The target was a bacterial polymerase nucleotidyl transferase domain-containing protein, possibly a single domain of it.

Target sequence: MPVKSLNSSILKWPDKESVGNSLKKWISTIVTEHDNILQIICIGSFARDDWGPGSDIDLIIVMQDNPYPFWQRPAQWDTAMLPVPAELRIYTLEEWEKTKNKNNRFWNVILKEGIQVYPQKPGSGFNS

Starting nanobody (VHH) binder, numbered sequentially rather than by an antibody scheme: QVQLVESGGGLVQVGGSLRLSCVVSGSISSDSTMGWYRQAPGKRREMVADIWSDGSTNYAGSVKGRFTISRDNAKKTSYLQMNNVKPEDTGVYYCRLLQILPYWGQGTQVTVSS

The predicted pose of the binder on its target:
């Protein structure tokens, strides 16, 4: 956890709107840096609209390919622009298709509460 | 069960035009995004265009001004009008539907010849 975020989290946790603006900006950066991102889905308290102190950003990123094993991928990405901690689950398309076919609890969470944050139409915000 | 079927691919001369279609069978959500990707041999799929249910669009820089994506929500169909085609437009074109779950078509070959 960044020291600045921790200090903010105790007394004044960033509100959902400001986090959403930072997330939009971060996504614009990473899709420019990575031309193989196919989709980004947000889940968790941001997606459920139950945002509060201690909440973090939960993202599923689907890429065409990735040279690292699944558990090493989040460390390759810079999330310092985000005002709260971010949990990244970064799949290749092949891995993602396998998950879609399993019909498990994780998959059901995505279907119930997931919101698409990339691609987004120009000028739109993140709404559910 | 959602399925996507592309049509309209084939051989086209440099500077010519071609129109691709993608028909969706099954349910489409009101927040869905339809799009077209392409893949040349040995390369990654690249985004060509996206279109939202309200008609908003986004294009890859390499195709802006030459390609037009459109969508008929009643027919559950997207179209990719390809004008002034170039050799680098050669590849397999895939339609994609995003409604949280991603769905892809089987692809249709476009070959640009000089």

All structures and binding effects described here were predicted by computation, not measured in a laboratory.

The first trial was p.Asp54Ile, in CDR2, where the binder's aspartate lay against target Lys121 and formed a salt bridge with it. With this replacement, the binder's predicted hold on the target loosened greatly, and the starting design remained the incumbent. The variant could not be placed on the target with confidence. A branched hydrocarbon probably suited this polar spot poorly.

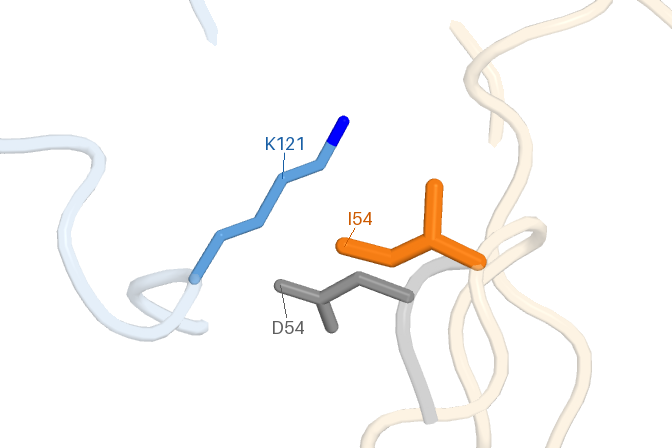
Close-up of p.Asp54Ile and target Lys121, with the old side chain in gray, the new one in orange and target residues in blue. In every panel, a dashed line is a polar contact in that particular model; a bond that most other predictions lack is treated as absent in the text.

Trial 2, p.Asn58Arg, changed a CDR2 asparagine that had no consistent contact with the target. The replacement rendered the binder more potent in predicted binding and was carried forward. Arg58 hydrogen-bonded to target Tyr118 and rested against Pro119. Its length probably bridged a gap that asparagine could not span.

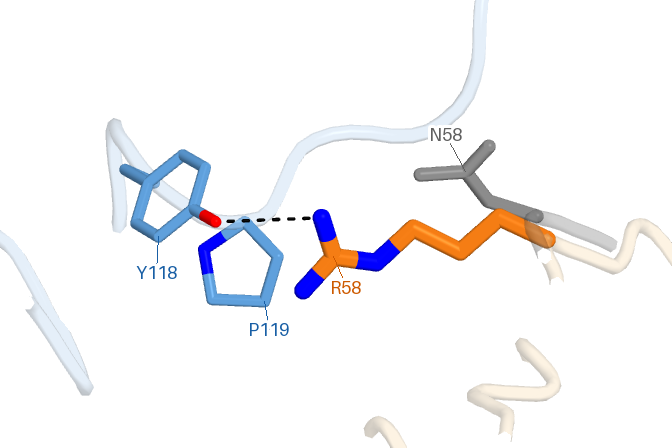
Close-up of p.Asn58Arg with target Tyr118 and Pro119.

Trial 3 was p.Trp52Lys, also in CDR2, where the tryptophan covered the target's loop residues Pro119, Gln120 and Lys121. When this replacement was made, predicted binding went down sharply, and the incumbent stayed. No reliable bound arrangement emerged. Lysine lacked the broad ring surface and would have brought a positive charge near target Lys121, either of which could explain the loss.

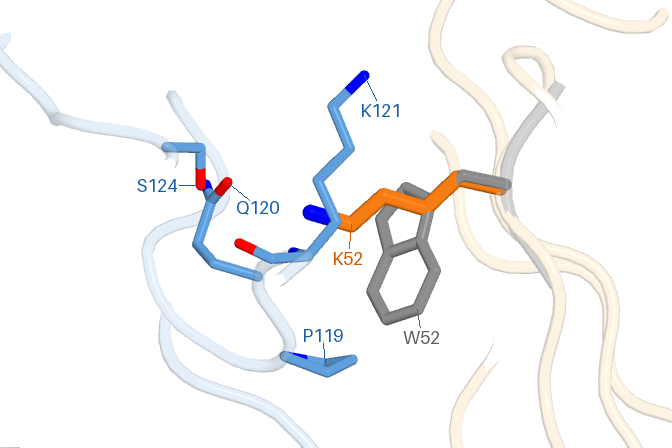
Close-up of p.Trp52Lys, laid onto the earlier design's pose, with target Pro119, Gln120, Lys121 and Ser124.

Trial 4 introduced p.Pro102Met in CDR3. The proline touched target Trp96, and its backbone hydrogen-bonded to target Lys100. The computed verdict for binding was improvement, and this variant became the incumbent. Met102 kept the backbone bond and traded Trp96 for the target's strand residues Leu38, Gln39 and Val62. A long, flexible, nonpolar side chain apparently reached a surface that the compact ring could not.

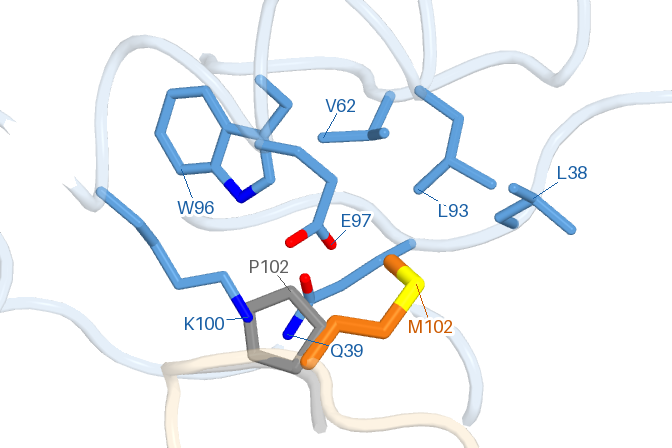
Close-up of p.Pro102Met with target Leu38, Gln39, Val62, Trp96 and Lys100.

Trial 5, p.Met102Asn, replaced that methionine, which lay against target Leu38, Gln39 and Val62. The variant showed poorer predicted binding, so methionine was kept. Asn102 hydrogen-bonded to target Gln39 but lost the packing and the backbone bond to Lys100, while binder Ile100 parted from target Ile115. The polar contact seemingly could not make up for the lost nonpolar surface.

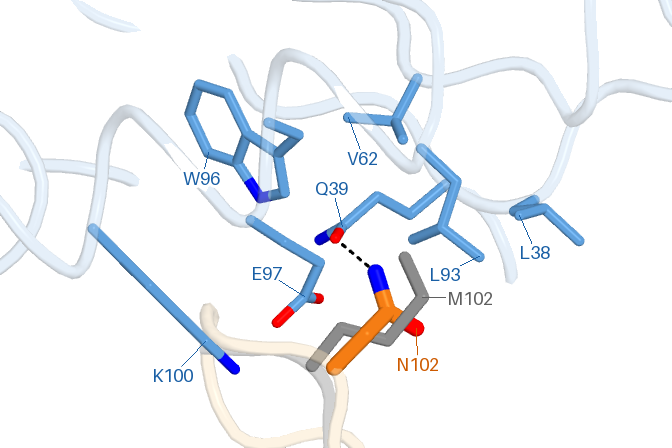
Close-up of p.Met102Asn with target Leu38, Gln39, Val62 and Lys100.

Trial 6 was p.Leu98Pro, at a CDR3 leucine nestled against target Gln39, Gln116 and Pro119. The variant was predicted to bind less strongly than the incumbent and was dropped. Pro98 still touched target Pro119 and made a backbone hydrogen bond to Gln116, but no longer leaned on either glutamine. Binder Gln99 gained a backbone bond to target Gln39, and binder Ile100 reached target Leu111 and Gly114. The loop probably rearranged without replacing leucine's close fit.

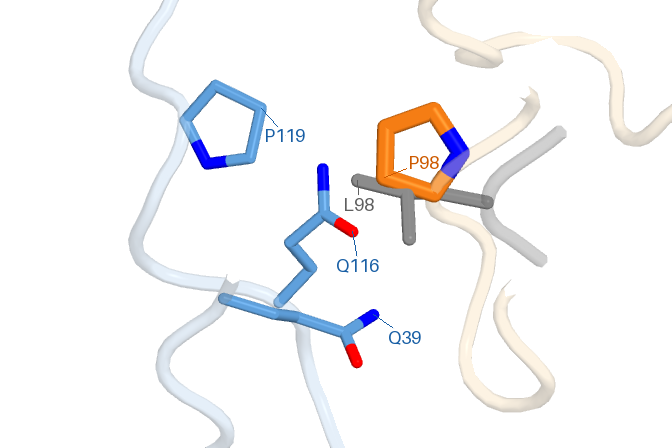
Close-up of p.Leu98Pro with target Gln39, Gln116 and Pro119.

Trial 7, p.Tyr103Ser, concerned a CDR3 tyrosine that only grazed target Lys100. With serine there, the modelled hold on the target was essentially unchanged, and the incumbent stood. Ser103 made no lasting contact, which suggested that the ring had contributed little to the interface.

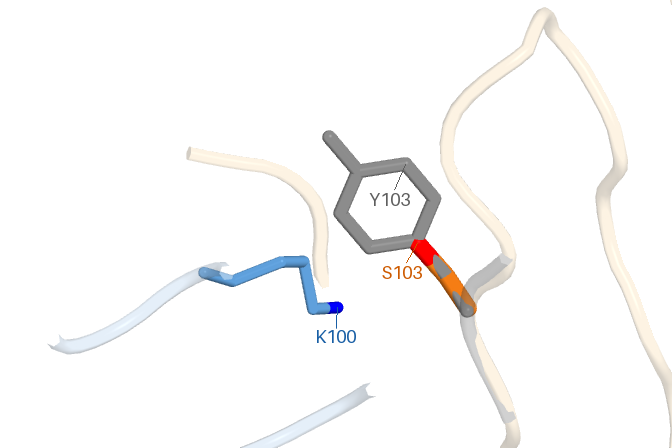
Close-up of p.Tyr103Ser with target Lys100.

Trial 8 was p.Met102Val, again at the methionine that met target Leu38, Gln39 and Val62. It rendered the binder far less potent in predicted binding and was not kept. Val102 retained target Gln39 and the backbone bond to Lys100 but reached neither Leu38 nor Val62. Although binder Ile100 gained target Leu111, binder Thr33 lost its hydrogen bond to target Gln116, and binder Asp54 and Arg58 lost their packing with target Lys121 and Tyr118, respectively. Valine was probably too short, and its branching may have shifted the loop.

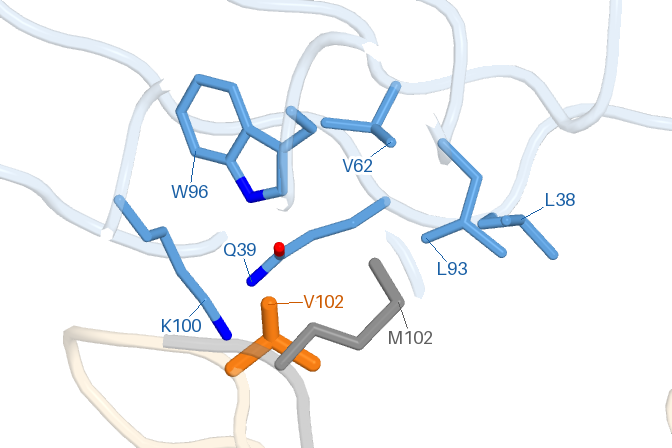
Close-up of p.Met102Val with target Leu38, Gln39, Val62 and Lys100.

Trial 9, p.Met102Phe, put an aromatic ring in place of the same methionine beside target Leu38, Gln39 and Val62. Once it was made, computed binding fell steeply, and Met102 remained. Phe102 kept the backbone bond and met target Gln39, Val62, Leu93 and Trp96, but not Leu38. Binder Thr33 lost its bond to target Gln116, and binder Leu101 came away from target Lys100. The rigid ring likely found room only by displacing the binder.

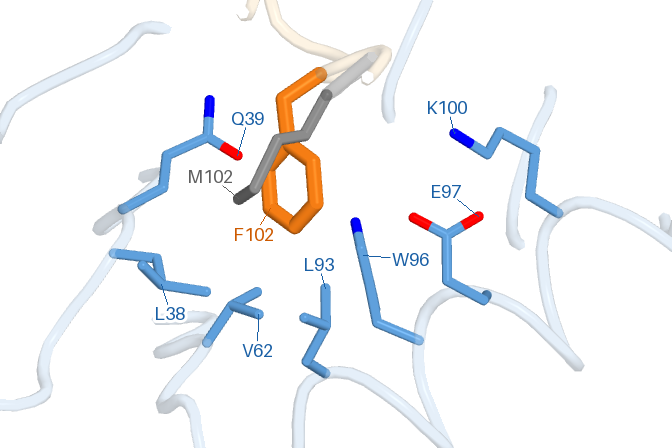
Close-up of p.Met102Phe with target Leu38, Gln39, Val62, Leu93, Trp96 and Lys100.

Trial 10 introduced p.Ile100Val in CDR3. The isoleucine sat against target Ile110 and Ile115, with its backbone hydrogen-bonded to target Gln39. The predicted verdict for binding was no real change, and isoleucine was retained. Val100 preserved the backbone bond and the Ile110 contact, which were probably the ones that mattered. Contact with target Ile115 lapsed, as did the packing of binder Arg58 against target Tyr118.

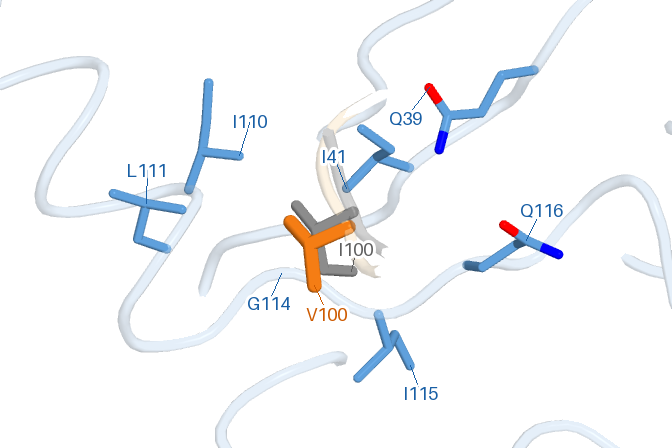
Close-up of p.Ile100Val with target Gln39, Ile110 and Ile115.

Trial 11, p.Arg96Gly, removed a CDR3 side chain that hydrogen-bonded to the backbone of target Leu38. The variant showed much poorer binding in the prediction and was discarded. Gly96 had no stable contact, binder Leu98 left target Gln116, and framework Trp104 left target Leu38, though binder Ile100 picked up target Ile41 and Gly114. The arginine had probably both anchored CDR3 and helped hold its shape.

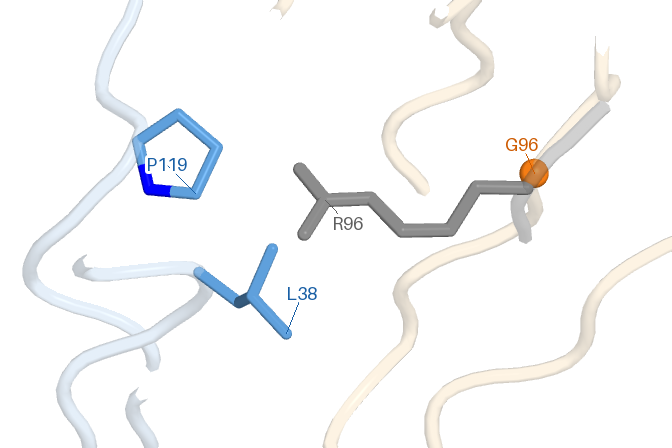
Close-up of p.Arg96Gly with target Leu38 and Pro119.

Trial 12 was p.Ser56Ala, at a CDR2 serine resting against target Lys121. The variant was expected to bind about as strongly as the incumbent, which was kept. Ala56 made the same contact, so the hydroxyl appeared dispensable.

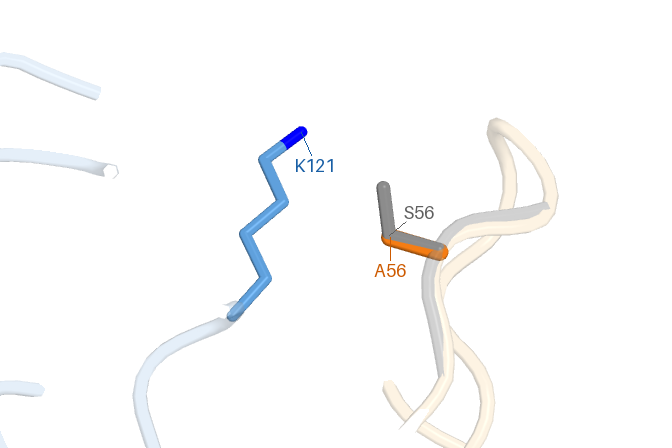
Close-up of p.Ser56Ala with target Lys121.

Trial 13, p.Leu98Tyr, returned to the leucine among target Gln39, Gln116 and Pro119. With tyrosine there, the predicted hold on the target loosened markedly, and leucine stayed. Tyr98 kept those neighbors and added a hydrogen bond to the backbone of target Leu38, but binder Thr33 lost its bond to target Gln116. The ring was probably too bulky for a site that leucine already filled.

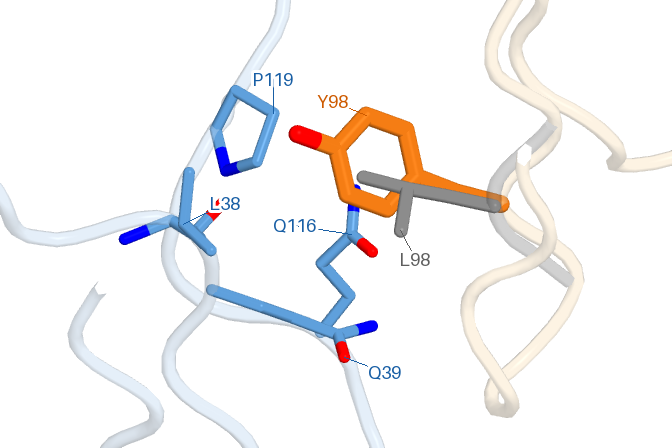
Close-up of p.Leu98Tyr with target Leu38, Gln39, Gln116 and Pro119.

Trial 14 was p.Leu98Gln, a polar replacement for the leucine touching target Gln39, Gln116 and Pro119. It left the binder less potent in modelled binding and was not adopted. Gln98 kept that packing and hydrogen-bonded to target Gln116 and the backbone of Tyr118. However, binder Arg58 no longer lay against target Tyr118, nor binder Met102 against target Gln39. The new bonds may not have repaid the cost of burying an amide and disturbing nearby contacts.

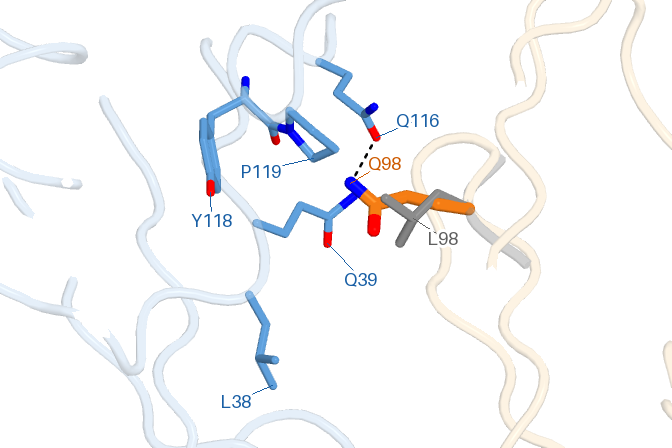
Close-up of p.Leu98Gln with target Gln39, Gln116, Tyr118 and Pro119.

Trial 15, p.Asp50Val, changed a CDR2 aspartate that only brushed target Pro119. When it was made, predicted binding went down, so the incumbent was retained. Val50 had no persistent target contact. Binder Arg58 abandoned target Tyr118 for a hydrogen bond to the backbone of Gln120, framework Tyr37 lost target Leu38, and binder Trp52 gained target Pro122. The aspartate may have acted indirectly, perhaps by orienting Arg58.

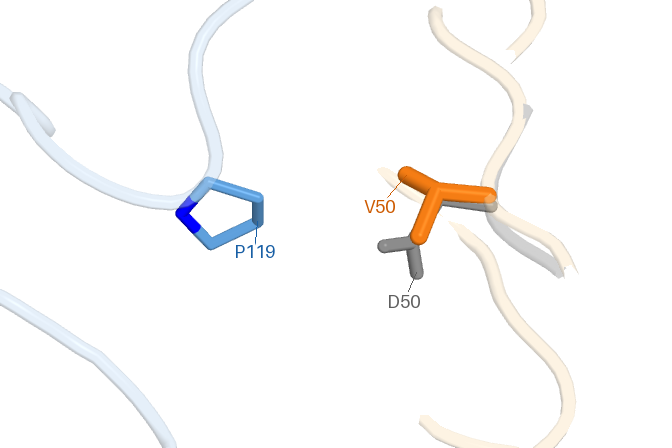
Close-up of p.Asp50Val with target Pro119.

Trial 16 introduced p.Asp54Asn, neutralizing the binder aspartate that lay against target Lys121 in a salt bridge. The computed verdict for binding was little or no change, and aspartate was kept. Asn54 made only glancing contact with Lys121 and binder Ser56 lost touch with it, while binder Trp52 gained target Pro122. The salt bridge thus seemed dispensable, and the earlier isoleucine result more likely reflected shape or hydrophobicity than lost charge.

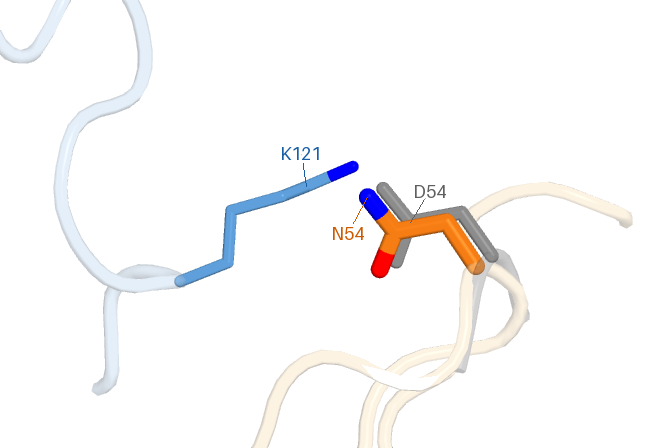
Close-up of p.Asp54Asn with target Lys121.

Trial 17 was p.Thr57Tyr, at a CDR2 threonine in marginal contact with target Pro122. The variant showed essentially unchanged predicted binding and did not displace the incumbent. Tyr57 was just as peripheral, and binder Arg58 lost its packing against target Tyr118. The larger side chain presumably found little target surface to use.

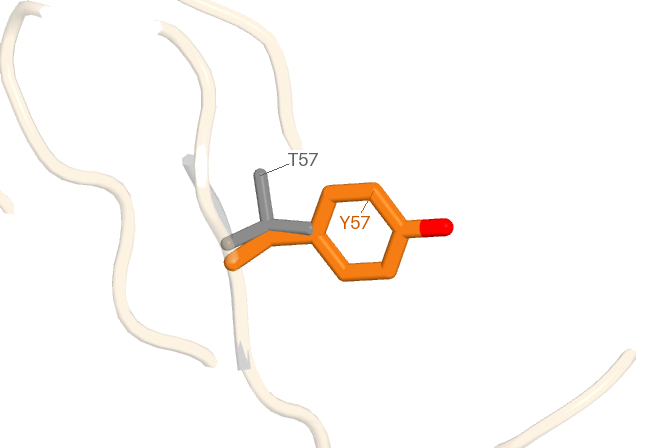
Close-up of p.Thr57Tyr, with no target residue near enough to be drawn.

The best design overall carried p.Asn58Arg and p.Pro102Met. It had a confidently modelled interface and was predicted to bind far better than the starting design.

Final binder sequence: QVQLVESGGGLVQVGGSLRLSCVVSGSISSDSTMGWYRQAPGKRREMVADIWSDGSTRYAGSVKGRFTISRDNAKKTSYLQMNNVKPEDTGVYYCRLLQILMYWGQGTQVTVSS

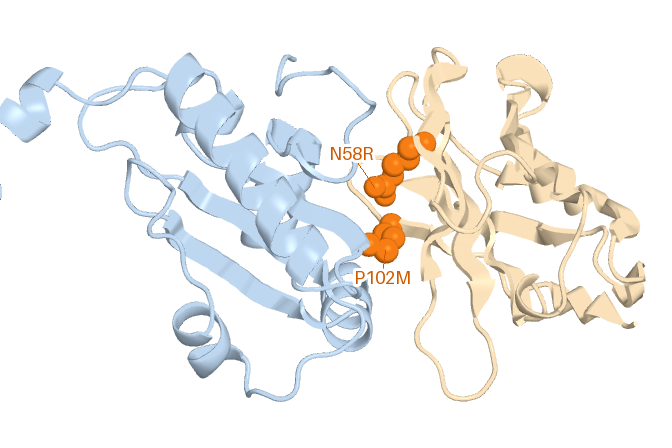
The final complex, with the target in pale blue, the binder in pale orange and the side chains that differ from the start as orange spheres.

The predictions favored a CDR3 fitted closely to the target surface around Leu38, Gln39 and Gln116. On the binder, that meant arginine at 96 to reach the target's backbone, a medium-sized aliphatic leucine at 98, isoleucine or valine at 100, and a long, flexible methionine at 102. Along the target's Tyr118 to Lys121 stretch, they favored a broad aromatic ring at binder position 52, a small polar residue at 54, the supporting aspartate at 50 and a far-reaching arginine at 58. Binder positions 56, 57 and 103 tolerated the replacements tried.

Other binder contacts were never varied directly, among them Thr33 with target Gln116, Leu101 with target Lys100, Trp107 and Leu111, and the salt bridges from framework Arg44 to target Asp35 and Asp65. The predictions disfavored aromatic, polar or shortened side chains at binder positions 98 and 102, branched hydrophobic ones at 50 and 54, lysine at 52 and glycine at 96. They also argued against gaining a local contact at the expense of established ones, since extra hydrogen bonds at 98 and 102 did not make up for a poorer fit.